# Editing a minibinder for a MarR-type protein

The target is an HTH marR-type domain-containing protein from Betaproteobacteria.

Target sequence: MNMKKPNAPLIEHDLERAIPYLVARAGSRMGGSFSKVLRDYGLSLSEWRVCASLGHRPHQRLSELVERACVDMSALSRIVDRLIAQGLVLREKSSSDGRAVQLSLTAEGAKLTRKIVPLAKHFEVTALNCFSQVEIDFLRDLLERLYANAESLEHFTEVPVDTAAGSNR

Starting binder, 68 residues: MSEEEVKLQHEYIFEVAAINMNGDATLEEVEKLERRIRRLYDRTESEQIKRVLEDALKDLKEYKEENS

A model of the two together, with the target as the first chain:
């Protein structure tokens, strides 16, 4: 193979313009930048997402938080324990299901969350200031649709071992 | 340039993004990822993959500086 043409003749994959790369890079930069703001309040970005979610919908189970806060289940228990240790979140038994544990903000957690919300809104406005409102609305729709469709891709890297017979269903 | 290299660089950029989108990674976790990224960087002949990995390493360096 001629190394002179790795990106040219038949199949040219421009990694820098690939949508997955662009999404990851934009998210990484925005997340890193907002994490600096959150550091003054003693929160990581994932801790903020948990607090924001509980501020919007209290009394959530862990499974609900995984979905709503987009936090990996393997990490969520550690995040919740840290928030409890900080006095921002509490665990309580569900009144409708005494076995179920629910999570809510403490009074201090709610106070901190309310203080950060305007910062998060300002950050988003700043990050999107290069777009018109029509473009922002379209971008939101596209990202929501991409997220929803990505569930079908979740198994792409864990593709079921397809036997030689294949699955023709 | 190989399909393995393309897959690995995709995995690494998403791992870096997750670190920045969560902010919970330990120094050890970040350094382990840096070593994996650096090995691919050293192995690949693709300039495009090298540029992607350079950005990833820069992001991790900045993360460590901000969270040390």
């Amino acid at each position: 193979m001629n190394m002179k043409k790795p990106n040219a003749p038949l199949i040219e994959h421009d990694l820098e313009r690939a949508i997955p790369y662009l999404v990851a890079r934009a998210g990484s930069r925005m997340g890193g930048s907002f994490s600096k703001v959150l550091r003054d309040y003693g929160l990581s970005l994932s801790e903020w997402r948990v607090c924001a979610s509980l501020g919007h919908r209290p009394h959530q189970r862990l499974s609900e938080l995984v979905e709503r806060a987009c936090v990996d289940m393997s990490a969520l228990s550690r995040i919740v324990d840290r928030l409890i240790a900080q006095g921002l979140v509490l665990r309580e038994k569900s009144s409708s299901d005494g076995r179920a544990v629910q999570l809510s903000l403490t009074a201090e957690g709610a106070k901190l969350t309310r203080k950060i919300v305007p910062l998060a809104k300002h950050f988003e406005v700043t990050a999107l200031n290069c777009f018109s409102q029509v473009e922002i609305d379209f971008l939101r729709d596209l990202l929501e649709r991409l997220y929803a469709n990505a569930e079908s891709l979740e198994h792409f890297t864990e593709v079921p071992v397809d036997t030689a017979a294949g699955s023709n269903r | 340039m190989s399909e393995e290299e393309v897959k690995l660089q995709h995995e690494y950029i998403f791992e870096v993004a997750a670190i920045n989108m969560n902010g919970d990674a330990t120094l050890e976790e970040v350094e382990k990822l840096e070593r994996r990224i650096r090995r691919l960087y050293d192995r690949t002949e693709s300039e495009q993959i090298k540029r992607v990995l350079e950005d990833a390493l820069k992001d991790l360096k900045e993360y460590k500086e901000e969270n040390s």

None of these binders has been made or tested, and every structure and outcome is computed.

## 1. M21Y

Binder M21, in helix 1, rests against target G27 and makes a backbone hydrogen bond to target R49. Compared with the start, our first working design, does M21Y improve predicted binding?

No, it declines sharply, and the edit is dropped. The mutant cannot be placed reliably. Tyrosine's rigid ring may not fit where flexible methionine approaches the target's glycine.

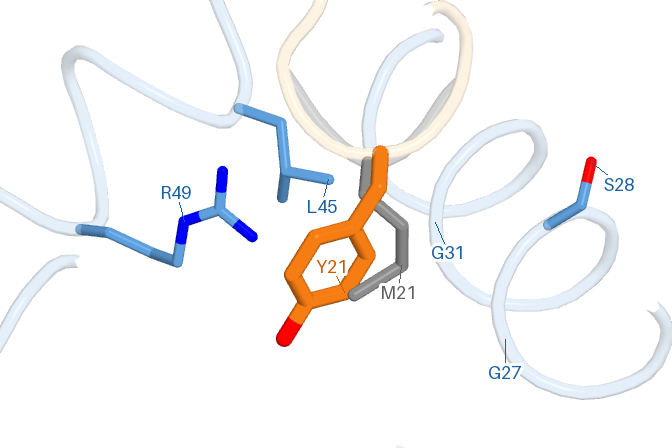
M21Y near target G27 and R49, with the old side chain gray, the new one orange and target residues blue. In every panel, a dashed line is a polar contact in that particular model; the text follows the consensus of the predictions, so the two can differ.

## 2. A17E, Q48N, I49M

Binder A17 touches target A24, while in binder helix 3, Q48 touches target L15 and I49 has no steady partner. What would you anticipate from A17E, Q48N and I49M together?

A large predicted decline, so none is kept. No dependable pose emerges. Glutamate may crowd the alanine-to-alanine contact, though any of the edits could be responsible.

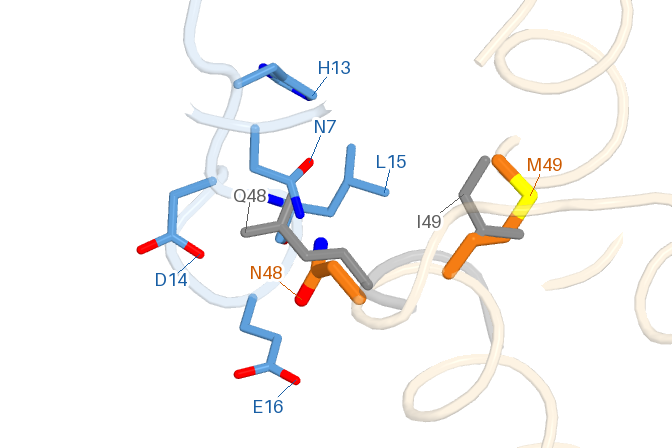
Q48N and I49M near target H13, L15 and E16, overlaid on the earlier design's pose.

## 3. M1E, D24E, D55E

Binder M1 has no regular contact, loop residue D24 hydrogen-bonds to target S44 and S46, and D55 in helix 3 forms a salt bridge with target R25. Do M1E, D24E and D55E hurt binding?

Yes, predicted binding suffers, and they are discarded. The binding position becomes uncertain. Lengthening either aspartate might misalign its bonds, but no edit is isolated.

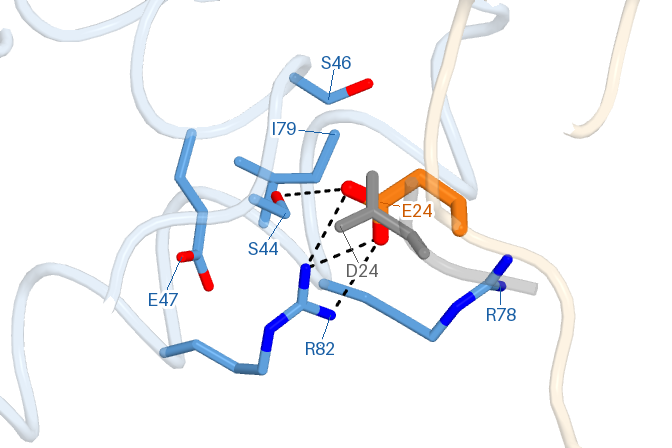
D24E near target S44, S46 and E47.

## 4. V16A

Binder V16, in helix 1, only grazes target S28. Does V16A compromise binding relative to the working design?

Yes, in the prediction, so valine stays. The mutant has no trustworthy pose. So slight a contact hardly explains this; valine may instead support the binder's own fold.

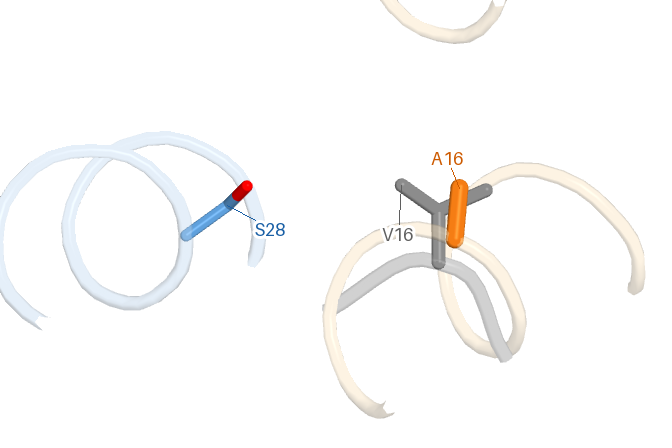
V16A beside target S28.

## 5. I13W

Binder I13, in helix 1, lies against target Y21. Does I13W bind better than the working design?

Yes, predicted binding improves, and this becomes the working design. Tryptophan reaches target Y21, A24 and R25, its broad ring probably covering surface that isoleucine leaves open. Binder V6, A17 and Q48 also gain contacts with target L15, S28 and D14, respectively.

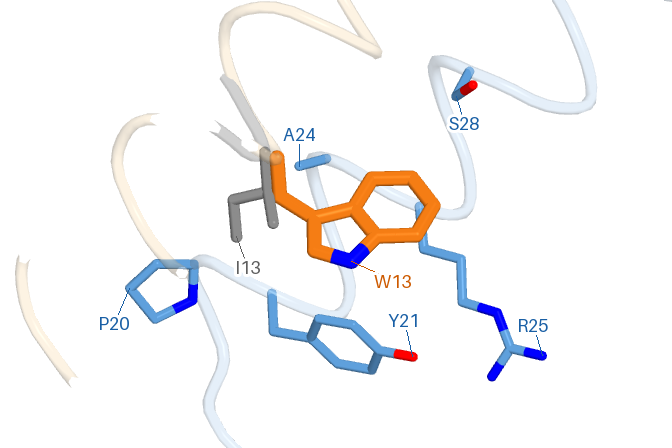
I13W among target Y21, A24 and R25.

## 6. W13L

Binder W13 spans target Y21, A24 and R25. If you tried W13L, what would you expect?

A decline in predicted binding, so tryptophan remains. Leucine retains only target Y21, and binder A17 loses target S28. A greasy side chain alone seems insufficient here; breadth probably matters too.

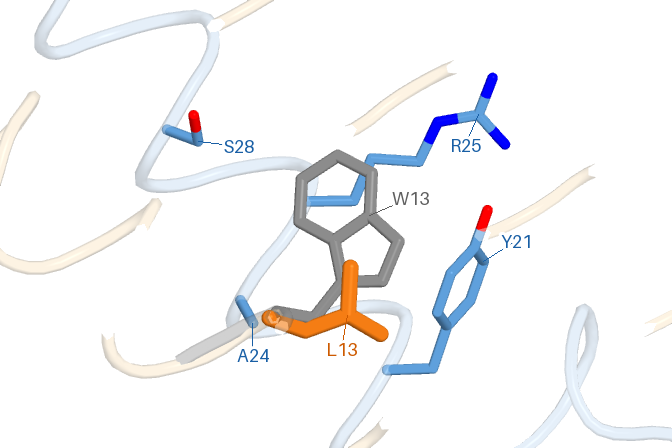
W13L facing target Y21, A24 and R25.

## 7. G23D

Binder G23 sits in the loop after helix 1, just brushing target S44. Does G23D hurt binding?

Yes, it is predicted to, and glycine stays. The complex cannot be modelled with confidence. Glycine may permit a backbone turn that positions the neighboring N22 and D24, both hydrogen-bonded to the target.

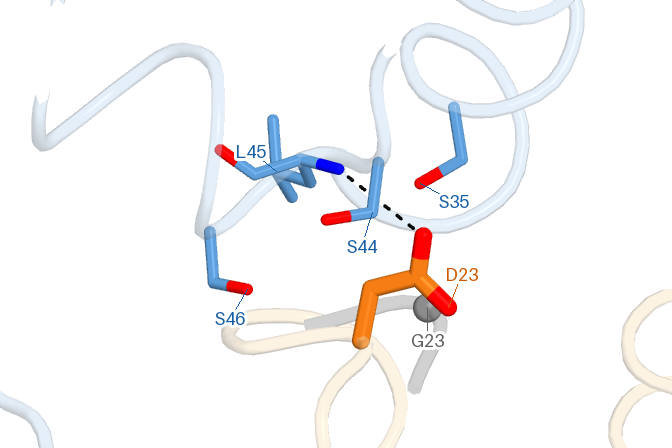
G23D near target S44, L45 and S46.

## 8. V6I, M21Y, E66D

Binder V6 touches target L15, M21 meets target G27 and R49, and E66, late in helix 3, forms salt bridges with target K36 and R39. Do V6I, M21Y and E66D compromise binding?

Yes, predicted binding falls, and all are set aside. No reliable pose appears. M21Y, harmful alone earlier, is the likeliest cause, leaving the other edits unresolved.

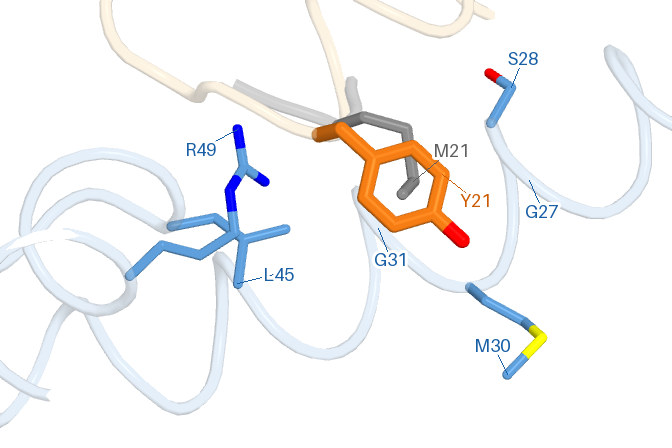
M21Y near target G27, G31 and R49.

## 9. E66L

Binder E66 pairs its negative charge with target K36 and R39. Against the working design, does E66L improve binding?

Yes, predicted binding improves greatly, and the edit is carried forward. Leucine gives up the salt bridges and nestles against target S35, K36 and R39. Lysine and arginine have long hydrocarbon stems, and covering them may be worth more than pairing charges exposed to water. Elsewhere, binder D24 gains target I79, while A17 loses target S28.

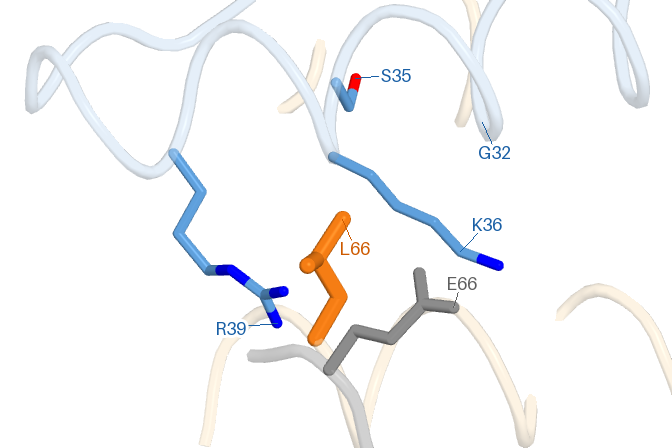
E66L beside target S35, K36 and R39.

## 10. S2T

Binder S2, ahead of helix 1, has no lasting target contact. What outcome would you anticipate for S2T?

A steep predicted decline, so this mutant is dropped. Threonine skims target I11, and binder Q48 loses contact with target E16. These small shifts do not explain so large an effect.

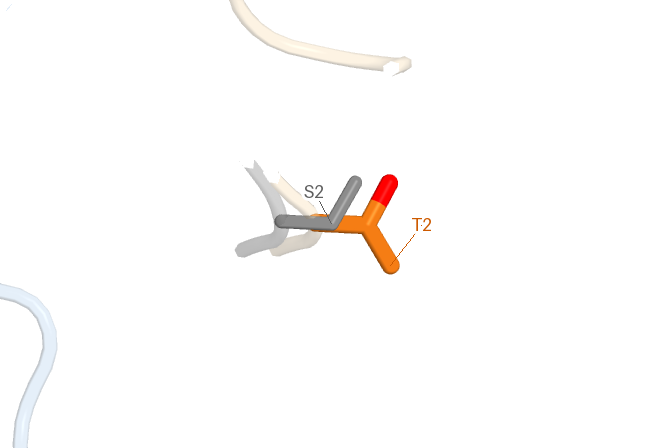
S2T, with no target residue close enough to be drawn.

## 11. D55I

Binder D55 makes a salt bridge with target R25. Does D55I hurt binding?

No, predicted binding is essentially unchanged, and the working design stays as it is. Isoleucine leans against R25, so nonpolar contact apparently compensates for the lost charge pair. Binder H10 gains target P20, while D24 loses target I79.

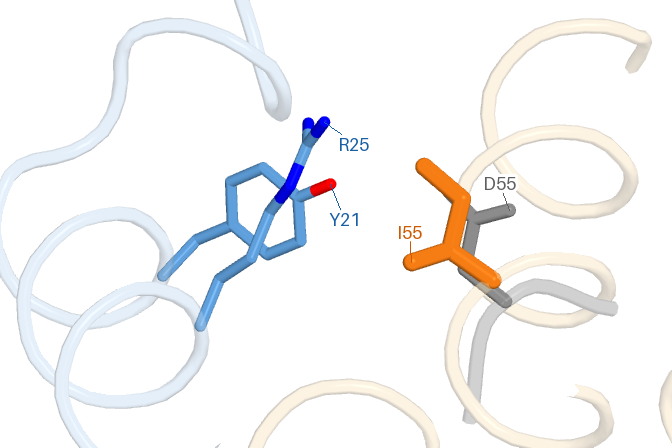
D55I near target Y21 and R25.

## 12. R51K

Binder R51, in helix 3, forms a salt bridge with target E16. Does R51K compromise binding?

Yes, severely in the prediction, so arginine stays. Lysine scarcely reaches target E16, which binder Q48 also loses, although D55 adds contact with target R25. With the charge unchanged, arginine's reach and forked hydrogen-bonding tip probably make the difference.

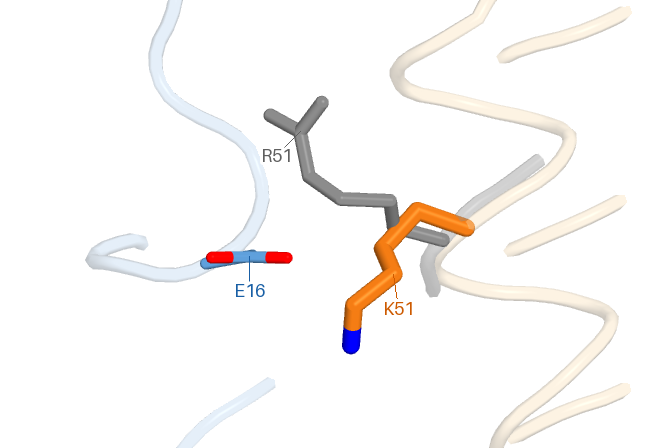
R51K opposite target E16.

## 13. K7M, W13L, L66M

Binder K7, in helix 1, has no steady partner; W13 covers target Y21, A24 and R25; and L66 meets target S35, K36 and R39. Do K7M, W13L and L66M improve on the working design?

No, predicted binding drops sharply, and none is retained. M7 stays unengaged, L13 misses target A24, M66 misses target K36, and binder Q48 loses its hydrogen bond to target L15. W13L was harmful alone and probably contributes, but the blame cannot be divided.

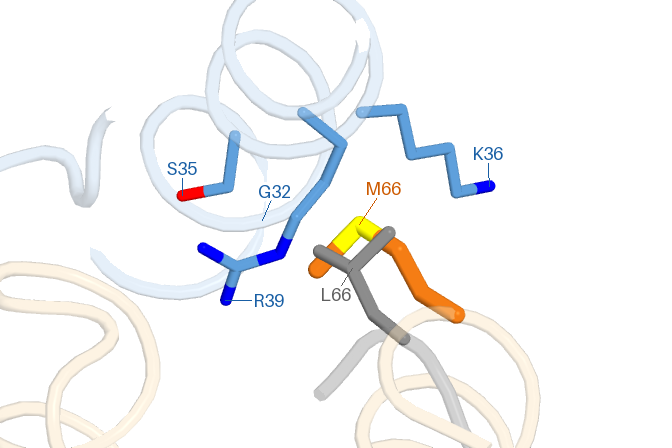
L66M beside target S35, K36 and R39.

## 14. S2T, K32E, D55I

Binder S2 and helix 2 residue K32 lack steady target contacts, while D55 pairs with target R25. What would you expect from combining S2T, K32E and D55I?

A predicted improvement, and all three enter the working design. T2 touches target P6 and A8, I55 lies against target R25, and E32 stays off the interface. Binder M1 gains a backbone-to-backbone hydrogen bond with target I11. Binder V6 and Q48 engage target H13, with Q48 giving up some contact with target D14, L15 and E16.

A better hold on the target's N-terminal stretch may explain the gain. Yet S2T alone was very harmful, D55I alone was neutral and K32E was never isolated, so the credit belongs to the combination.

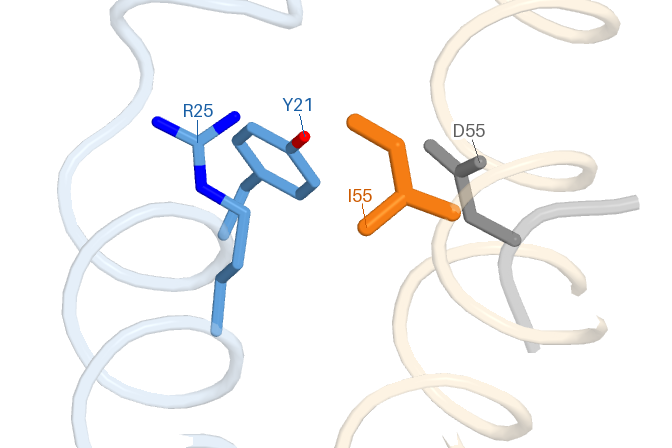
D55I alongside target Y21 and R25.

## 15. E3D, E45W, I55M

Binder E3, in helix 1, touches target I11, loop residue E45 grazes target K4, and I55 contacts target R25. Do E3D, E45W and I55M hurt binding?

Yes, predicted binding weakens, and they are rejected. M55 still meets R25, but D3 and W45 find no steady partner. Binder M1, T2 and V6 lose their respective contacts with target I11, A8 and H13, while M1 and V6 gain target L15 and Q48 gains target D14. This rearrangement may be the cost, though no single edit can be blamed.

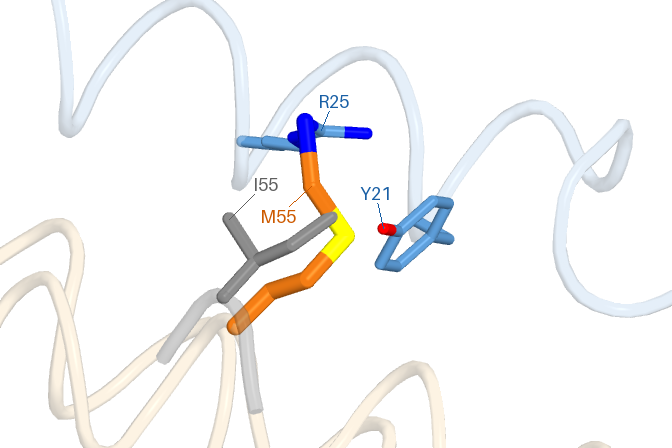
I55M near target Y21 and R25.

## 16. Q48E

Binder Q48 hydrogen-bonds to the backbone of target H13 and L15. Does Q48E compromise binding relative to the working design?

Yes, according to the prediction, so glutamine stays. Glutamate bonds to the backbone of target L15 and E16 but sits near negatively charged target D14. Binder M1 also loses its bond to target I11, and T2 loses target A8. Charge repulsion and the loss of glutamine's hydrogen-bond donor are plausible causes.

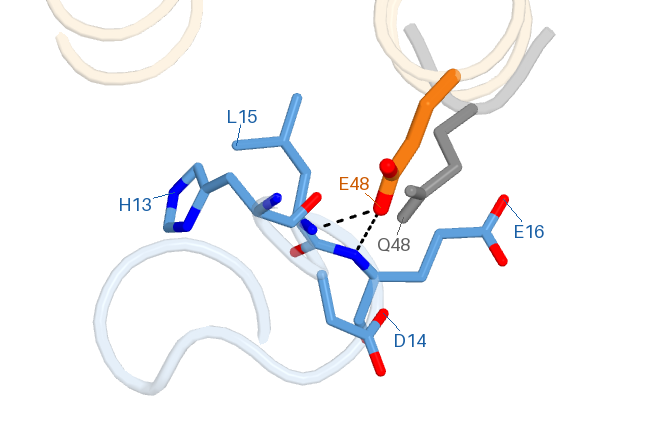
Q48E among target H13, D14, L15 and E16.

## 17. D24N, Q48N, D59N

Binder D24 hydrogen-bonds to target S44 and S46 and pairs with target R82. In helix 3, Q48 bonds to the backbone of target H13 and L15, and D59 to target S28. Do D24N, Q48N and D59N improve binding?

No, predicted binding declines greatly, and none is kept. The mutant has no dependable placement. Neutralizing D24 or D59, or shortening Q48, could each contribute.

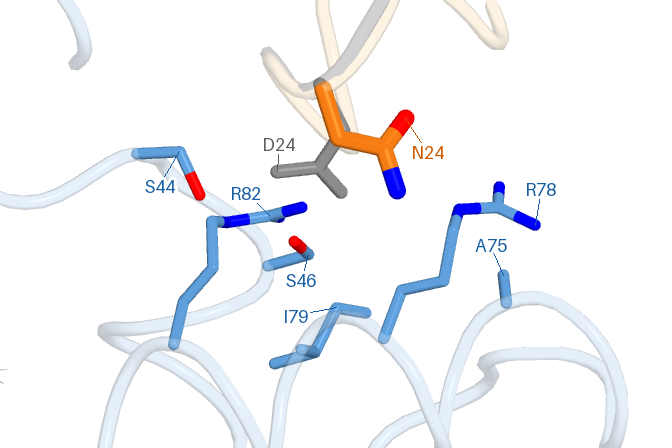
D24N near target S44, S46 and R82, overlaid on the earlier design's pose.

## What does this target want from a binder?

The best design is mutant 14, carrying S2T, I13W, K32E, D55I and E66L. It is predicted to bind far better than the start, with a confidently modelled interface.

Final sequence: MTEEEVKLQHEYWFEVAAINMNGDATLEEVEELERRIRRLYDRTESEQIKRVLEIALKDLKEYKELNS

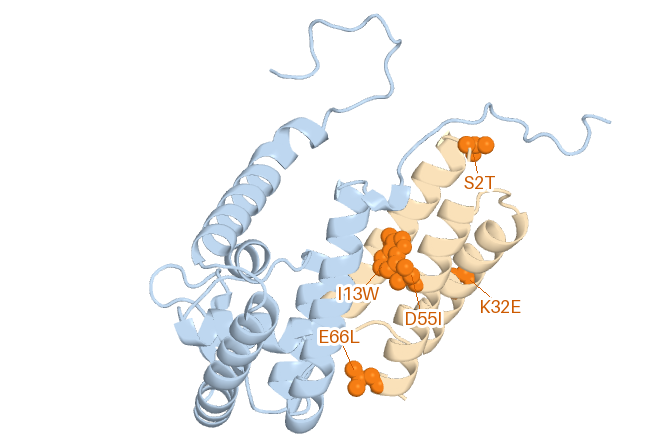
The final complex, with the target pale blue, the binder pale orange and side chains that differ from the start as orange spheres.

The predictions favor a broad aromatic at binder position 13, covering target Y21, A24 and R25, and leucine at 66, against target S35, K36 and R39. Position 55 accepts either aspartate or isoleucine beside target R25. The favored polar contacts are more particular: arginine at 51 for target E16, and neutral glutamine at 48 for the backbone around target D14.

Binder positions 20 to 24 form a hydrogen-bonded stretch facing target S28, S44 to S46 and R49. The predictions favor leaving it intact, including flexible M21 and tiny G23, and keeping V16 nearby. Binder F14 and A17 supply nonpolar contact around target A24, though neither was varied alone. The binder's first residues hold the target's N-terminal stretch, but threonine at 2 is favored only together with K32E and D55I.

The changes to avoid, on these predictions, are smaller side chains at 13 or 16, tyrosine at 21, aspartate at 23, glutamate at 48 and lysine at 51.